The starting design is a 73-residue minibinder that lays two helices against the tail terminator from Rhodococcus. Nothing here has been assayed: all structures and effects on binding are computed.

Target sequence: MVVSTPLPFANAEKLVILALEDLGWTDIDPPPEDVEIGIRVNRVGGTDDGITDYPRFEISCFAPSYDEVNDLSETVRDRMLALGGEVFVLDGRRVTIDFCRTDVPPESTPYENPDRIRKTAWYQAGLMRPRPA

Starting design: DDEKFLREYDNYVDSIEYYFELSQQLIDQFIQAVRDGDRDQAEENFRYTIIAIELFFRLIGDQLQLIYDYLNQ

Computed backbone of the complex, before any changes:
Amino acid sequence: MVVSTPLPFANAEKLVILALEDLGWTDIDPPPEDVEIGIRVNRVGGTDDGITDYPRFEISCFAPSYDEVNDLSETVRDRMLALGGEVFVLDGRRVTIDFCRTDVPPESTPYENPDRIRKTAWYQAGLMRPRPA
Amino acid sequence: DDEKFLREYDNYVDSIEYYFELSQQLIDQFIQAVRDGDRDQAEENFRYTIIAIELFFRLIGDQLQLIYDYLNQ
Repeated sequence: MVVSTPLPFANAEKLVILALEDLGWTDIDPPPEDVEIGIRVNRVGGTDDGITDYPRFEISCFAPSYDEVNDLSETVRDRMLALGGEVFVLDGRRVTIDFCRTDVPPESTPYENPDRIRKTAWYQAGLMRPRPA
Repeated sequence: DDEKFLREYDNYVDSIEYYFELSQQLIDQFIQAVRDGDRDQAEENFRYTIIAIELFFRLIGDQLQLIYDYLNQ
């Protein structure tokens, strides 16, 4: 007999990658060397209360120039701030983002490759358990 | 804006309905487990029932907050 259960929390990183992927290369790893412009998304903490998942995201933007990385990072910030109330389809399930706010605005961070400039920001979001699509 | 509000409102309605229905399924499964003498299954169904009911009520609270925010913008 199949026991009914609440659906598990969605993969928060995968959801944000889906939300940002049209802006450029987006993944949990830094962009490959042959990709000039890209976005790295990592969940770096957060909590849950069994009802809502509260991930904290570290999002890095990479580009060859300051102006490009600044424009990308602020475009990402606008996207992240607009996530509240949006519904995504991920793995055949509908996932609602309750809110997303900036924790630390984009700031330049040292990066080992001098030909790439990196700006990193941190965001806090809330994701409720999904429902079927 | 009004389109965003209506979209968010409808999403809450759909989520509330889903978790209400899930809670009913879990209650039925709990009762059946009790009739079967399966205490472990009954305990599991009850734990999940609590989660589903808590989701249901939180979604309603969030929907009311959405309405309040819309009316006060």

Helix 1 runs from the target's strand at G85 to V87, past its R131 loop, to S4 near its N terminus. Helix 2 covers target P6, I51 and M128. Along it, binder R58 forms a salt bridge with target D49, and binder D62 lies near target D98. Each variant is made from the best design so far, called the parent, and all replacements are in the binder.

Consider E to K at position 8 with L to A at position 59. Relative to the starting design, predicted affinity is raised. E8 rests only on target G85, whereas K8 lies along target G84 to E86 and hydrogen-bonds to the backbone of A82 and G84. Lysine suits backbone carbonyls near an acidic residue, but its effect cannot be separated from that of A59, which keeps leucine's contact with target M128. This variant becomes the parent.

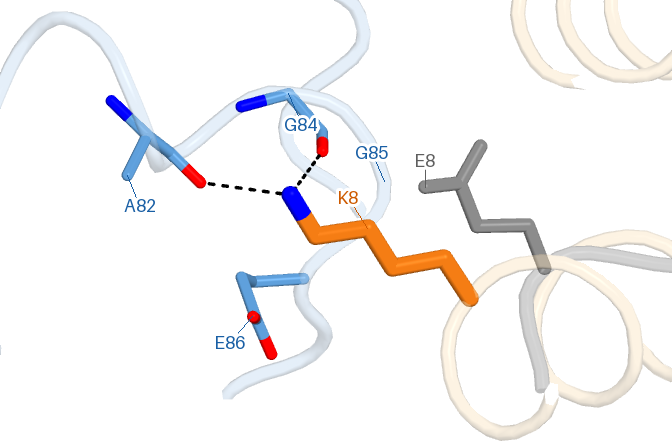
E to K at position 8, with the old side chain gray, the new one orange, and target A82, G84, G85 and E86 blue. Each close-up shows one of several predicted models, with close polar atoms joined by dashes; a bond that most other predictions lack is treated as absent in the text.

The variant with S to N at position 15 and R to E at position 58 shows essentially unchanged predicted binding. N15 preserves serine's hydrogen bonds to target T96 and R131. E58 gives up the salt bridge to target D49 and settles on target M128, near the like charge of D98. The contacts do not explain why this costs so little.

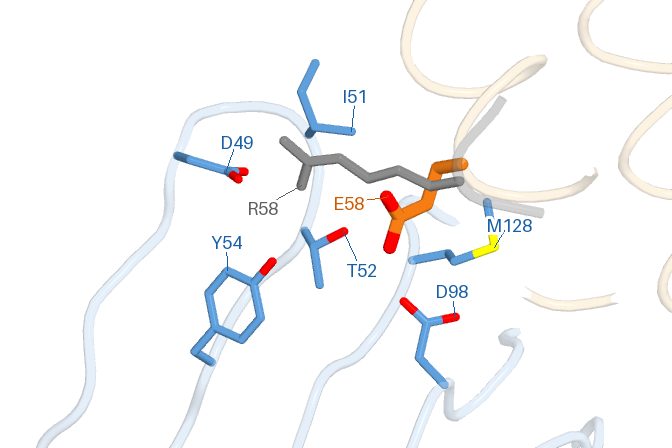
R to E at position 58, among target D49, I51, D98 and M128.

For L to T at position 55, the computed verdict is neutral. Leucine rests against target I51 and R129, which the shorter threonine only grazes. Polar contacts along helix 1 are both gained and lost, and the parent stays.

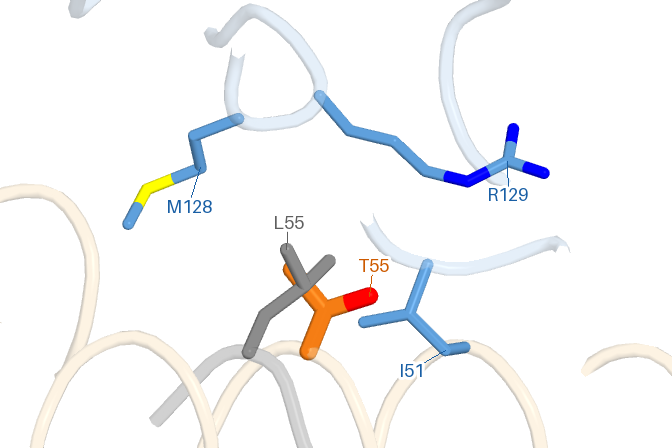
L to T at position 55, with target I51, M128 and R129.

Judged against the parent, Y to T at position 12 with Y to L at position 48 confers no clear change in predicted binding. T12 loses tyrosine's hydrogen bonds to the target backbone, and L48 keeps target P6 but releases T5. New packing by binder Y19, L22 and L55 may compensate.

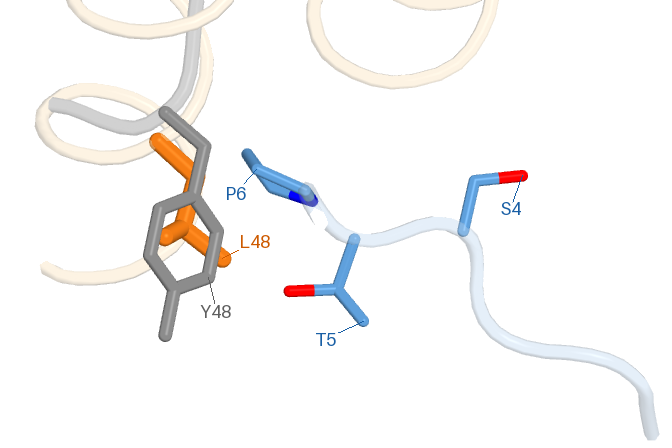
Y to L at position 48, beside target S4, T5 and P6.

The model suggests that D to Y at position 14 leaves affinity about where it was. Aspartate scarcely reaches target R131, while tyrosine lies against it and forms a hydrogen bond. The binder shifts, however, and its K8 loses packing on target G84 and G85, perhaps cancelling the benefit.

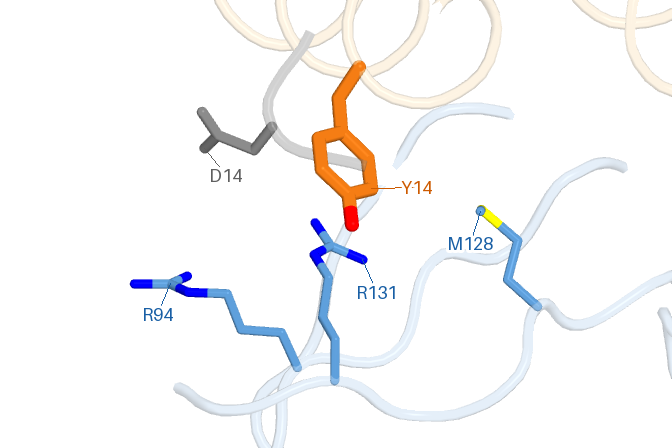
D to Y at position 14, with target R94, M128 and R131.

Modelled in the complex, the variant with Y to R at position 19 is seemingly a weaker binder. Tyrosine contacts target R131 and hydrogen-bonds to the backbone of R129. Arginine instead meets target M128 and pairs with D98, while the pose changes and binder S15 loses its hydrogen bonds. The new salt bridge apparently does not repay the disruption.

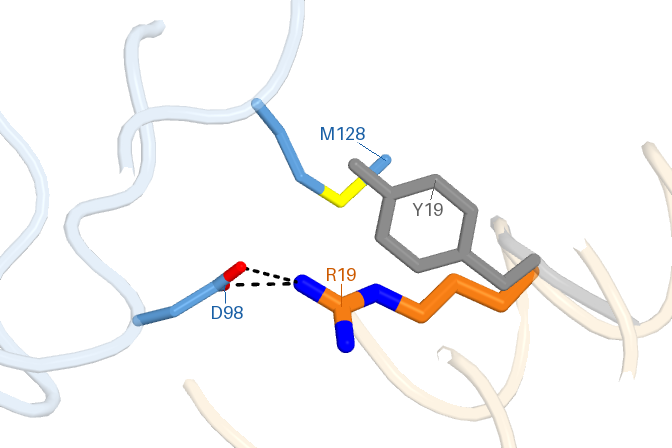
Y to R at position 19, near target D98 and M128, with the old binder laid onto the new pose.

Consider E to F at position 54 with D to P at position 62. Predicted affinity is lowered. F54 touches target I51 as glutamate does, and P62 largely withdraws from target D98. Proline removes a like-charge pairing but lacks the amide hydrogen that a helix uses, a plausible cost, although neither replacement is tested alone.

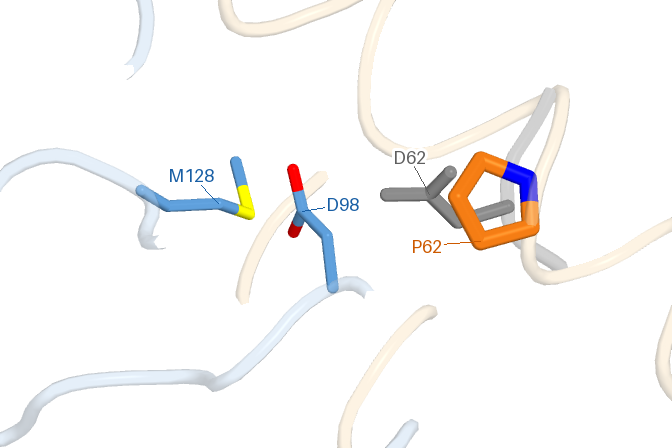
D to P at position 62, with target D98 and M128.

The variant with S to Y at position 15 shows reduced predicted binding. Serine's hydrogen bonds to target T96 and R131 give way to ring packing on these residues and M128. Y15 also bonds to the backbone of target R129, while binder Y19 loses that bond, suggesting that the tyrosines compete.

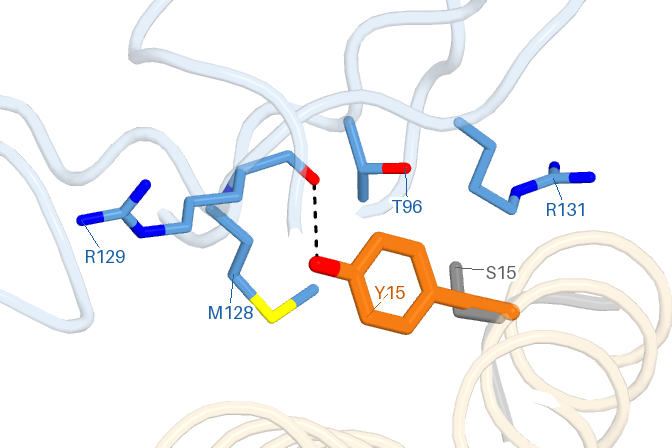
S to Y at position 15, among target T96, M128, R129 and R131.

For R to L at position 58, the predicted effect is neutral. The salt bridge to target D49 and hydrogen bonds to target T52 and Y54 disappear, while binder L58 and L55 gather on target M128. Nonpolar packing may substitute for polar bonds that must compete with water.

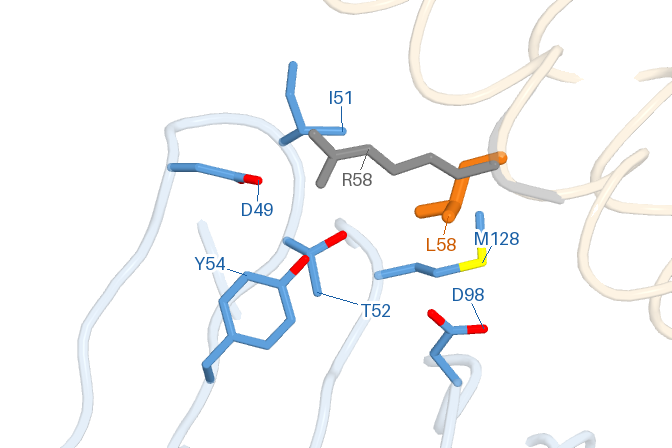
R to L at position 58, with target D49, T52, Y54 and M128.

Judged against the parent, D to W at position 62 confers greatly improved predicted binding. Aspartate places one negative charge against another at target D98. Tryptophan instead hydrogen-bonds to that residue and spreads over both it and target F99. The gain probably combines relief of repulsion with the indole's NH donor and broad surface. This variant becomes the parent.

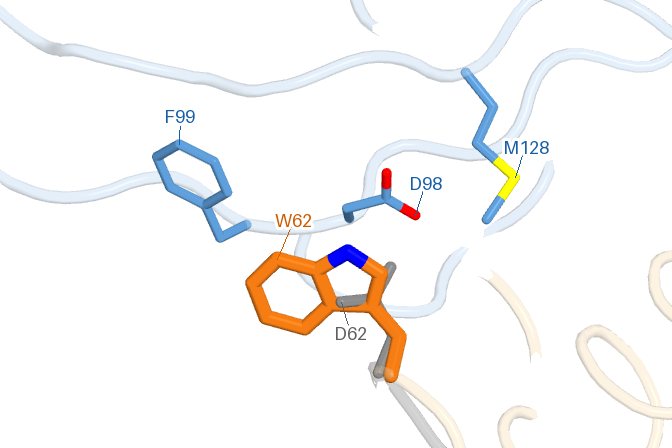
D to W at position 62, beside target D98, F99 and M128.

The model suggests that S to Y at position 15 with Y to W at position 18 leaves affinity much as it was. Y15 again trades a hydrogen bond with target R131 for one with the backbone of R129. W18 keeps target P132 and exchanges R131 for L7. Either W18 or the changed parent could explain why Y15 is tolerated here.

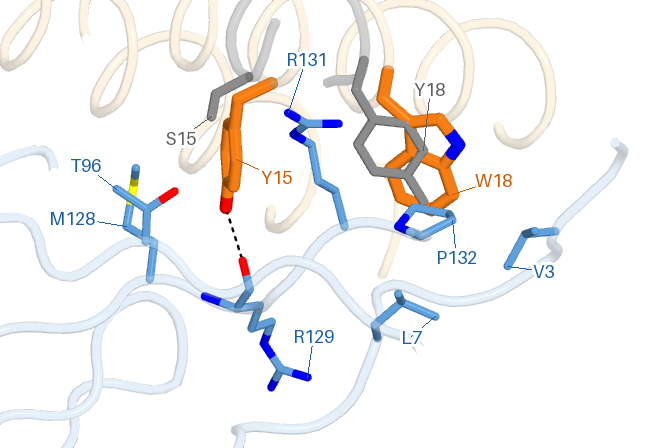
S to Y at position 15 and Y to W at position 18, with target L7, M128, R129, R131 and P132.

In the modelled complex, Q to E at position 29 seemingly makes no difference to binding. Glutamine only brushes target S4 in this parent, while glutamate hydrogen-bonds to it and touches target V3. Bonds so near a chain end may be too exposed to add much.

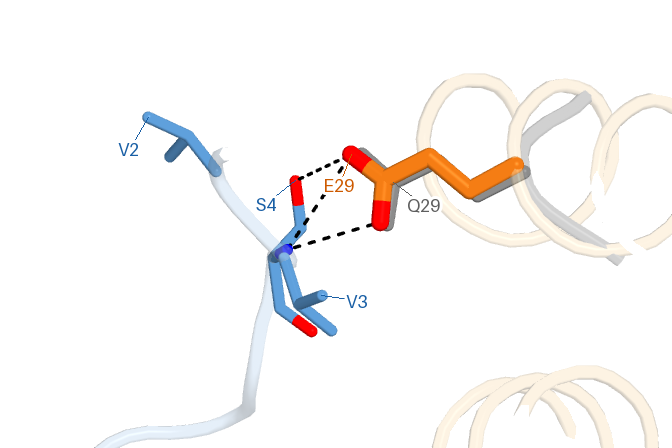
Q to E at position 29, beside target V2, V3 and S4.

Consider K to H at position 8. Relative to the parent, predicted affinity is neither raised nor lowered. Histidine retains packing on target G85 and E86, and its hydrogen bond to E86 may stand in for lysine's bonds to the target backbone. The parent keeps K8.

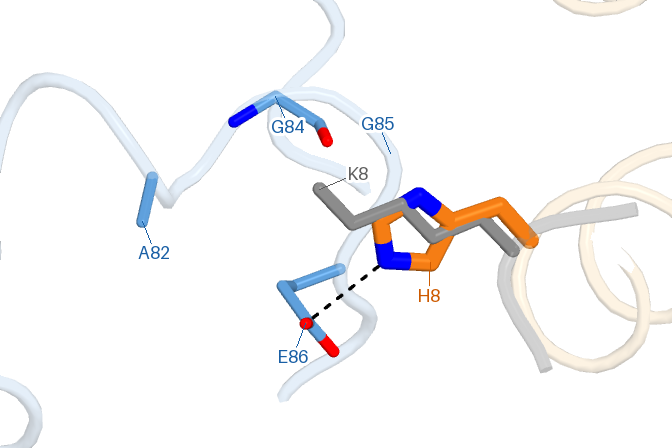
K to H at position 8, with target A82, G84, G85 and E86.

The variant with L to T at position 55, now made in the parent carrying W62, shows improved predicted binding. Leucine touches target I51, M128 and R129, and threonine only M128. Meanwhile binder S15 and Y19 gain contact with target M128, and binder I51 with target R129. The smaller side chain may let its neighbors settle closer, an effect that seems to depend on W62, given the earlier neutral result. This variant becomes the parent.

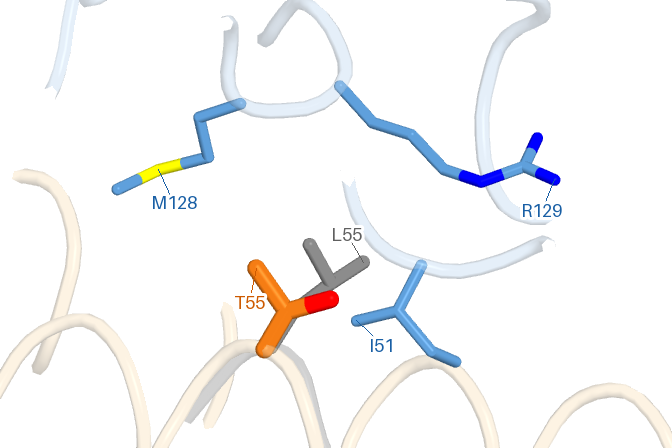
L to T at position 55, among target I51, M128 and R129.

For Y to A at position 18, the computed verdict is a large loss. Tyrosine lies across target R131 and P132, whereas alanine meets target M128 and R131 in a shifted pose, and binder Y12 leaves target T96. Aromatic rings pack well against proline and arginine, and this one probably helps hold the helix in register.

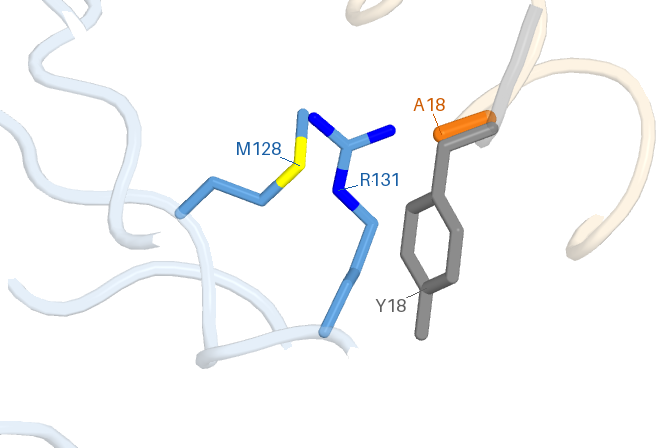
Y to A at position 18, near target M128 and R131, with the old binder laid onto the new pose.

Judged against the parent, D to L at position 14 with I to L at position 51 confers diminished predicted binding. Position 14 still only grazes target R131, and position 51 keeps target P6, I51 and R129, so the local contacts offer no explanation. Farther off, binder K8 and N11 lose hydrogen bonding to the target backbone.

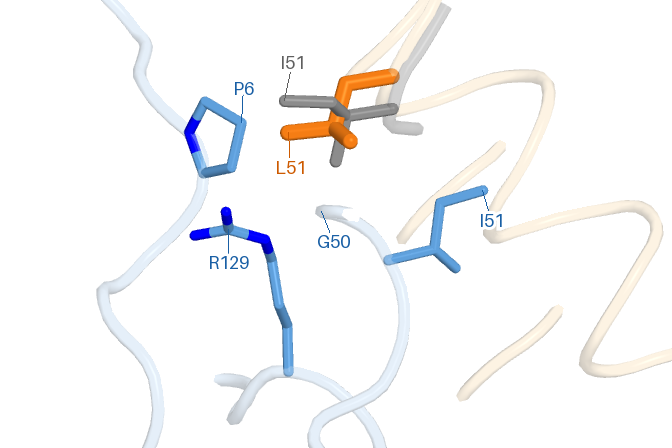
I to L at position 51, with target P6, G50, I51 and R129.

The model suggests that Q to R at position 29 leaves affinity roughly unchanged. Arginine keeps glutamine's packing on target V3 and S4 and its bond to the S4 backbone. Hydrogen bonds to that serine's side chain are lost, apparently at little cost.

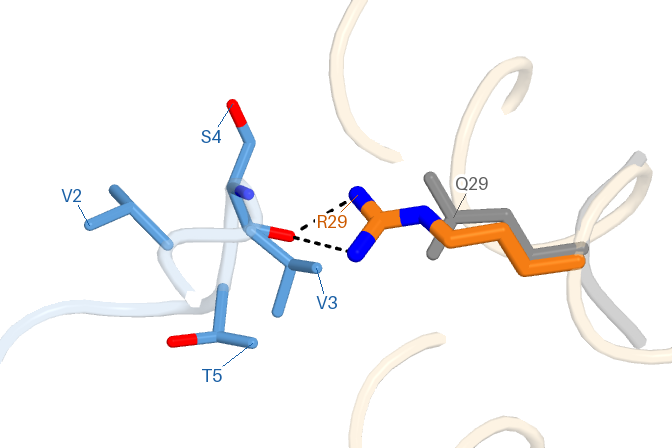
Q to R at position 29, beside target V2, V3, S4 and T5.

As modelled, the variant with N to L at position 11 is seemingly a much weaker binder. Leucine preserves contact with target V87 but cannot make asparagine's hydrogen bond to the backbone of target G85, and binder K8 loses part of its hold nearby. Since the two side chains are similar in size, the polar amide probably matters.

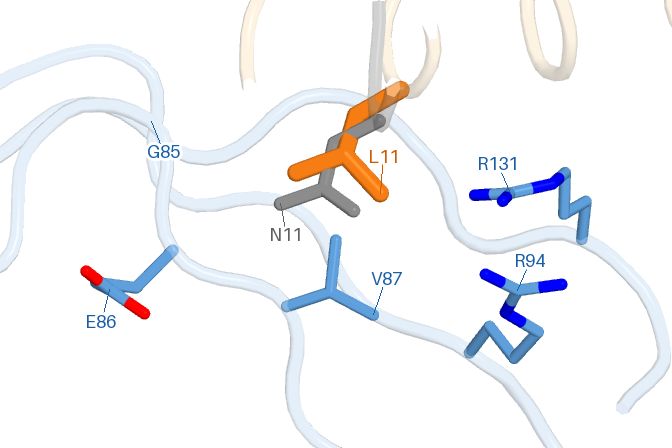
N to L at position 11, with target G85, E86, V87, R94 and R131.

Consider N to R at position 11 with Q to M at position 29. Predicted affinity is sharply lowered. R11 gains a salt bridge to target E86 but loses the backbone bond to target G85, and the binder shifts. M29 keeps target V3 but abandons S4. The leucine result points toward position 11, although position 29 may contribute.

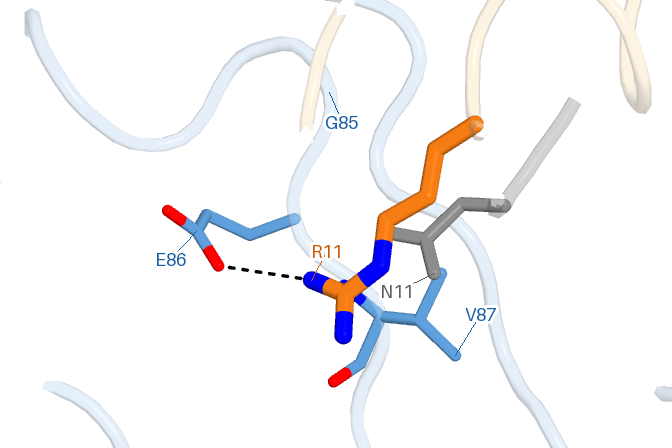
N to R at position 11, beside target G85, E86 and V87.

The best design carries E to K at position 8, L to T at position 55, L to A at position 59 and D to W at position 62. It is predicted to bind far better than the start, with a confidently modelled interface.

Final design: DDEKFLRKYDNYVDSIEYYFELSQQLIDQFIQAVRDGDRDQAEENFRYTIIAIETFFRAIGWQLQLIYDYLNQ

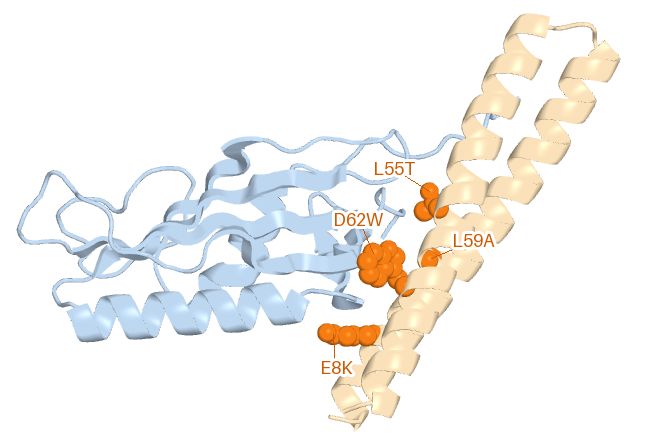
The final complex, with the target pale blue, the binder pale orange, and side chains that differ from the start as orange spheres.

On helix 2, the predictions favor tryptophan at position 62, offering a ring and a hydrogen-bond donor to target D98 and F99, and alongside it the small threonine at position 55. On helix 1, they favor asparagine at position 11 for the backbone of target G85, an aromatic ring at position 18 over target P132, and tyrosine at position 19 against the same loop. Lysine or histidine serves at position 8 beside target E86, serine is a safe choice at position 15, and positions 29 and 58 tolerate varied chemistry.

The predictions argue against aspartate facing target D98, alanine at position 18, leucine at position 11 and, less certainly, proline at position 62 or tyrosine at position 15. They also disfavor arginine at position 19 and probably at position 11, where a new salt bridge comes at the expense of a hydrogen bond to the target's backbone.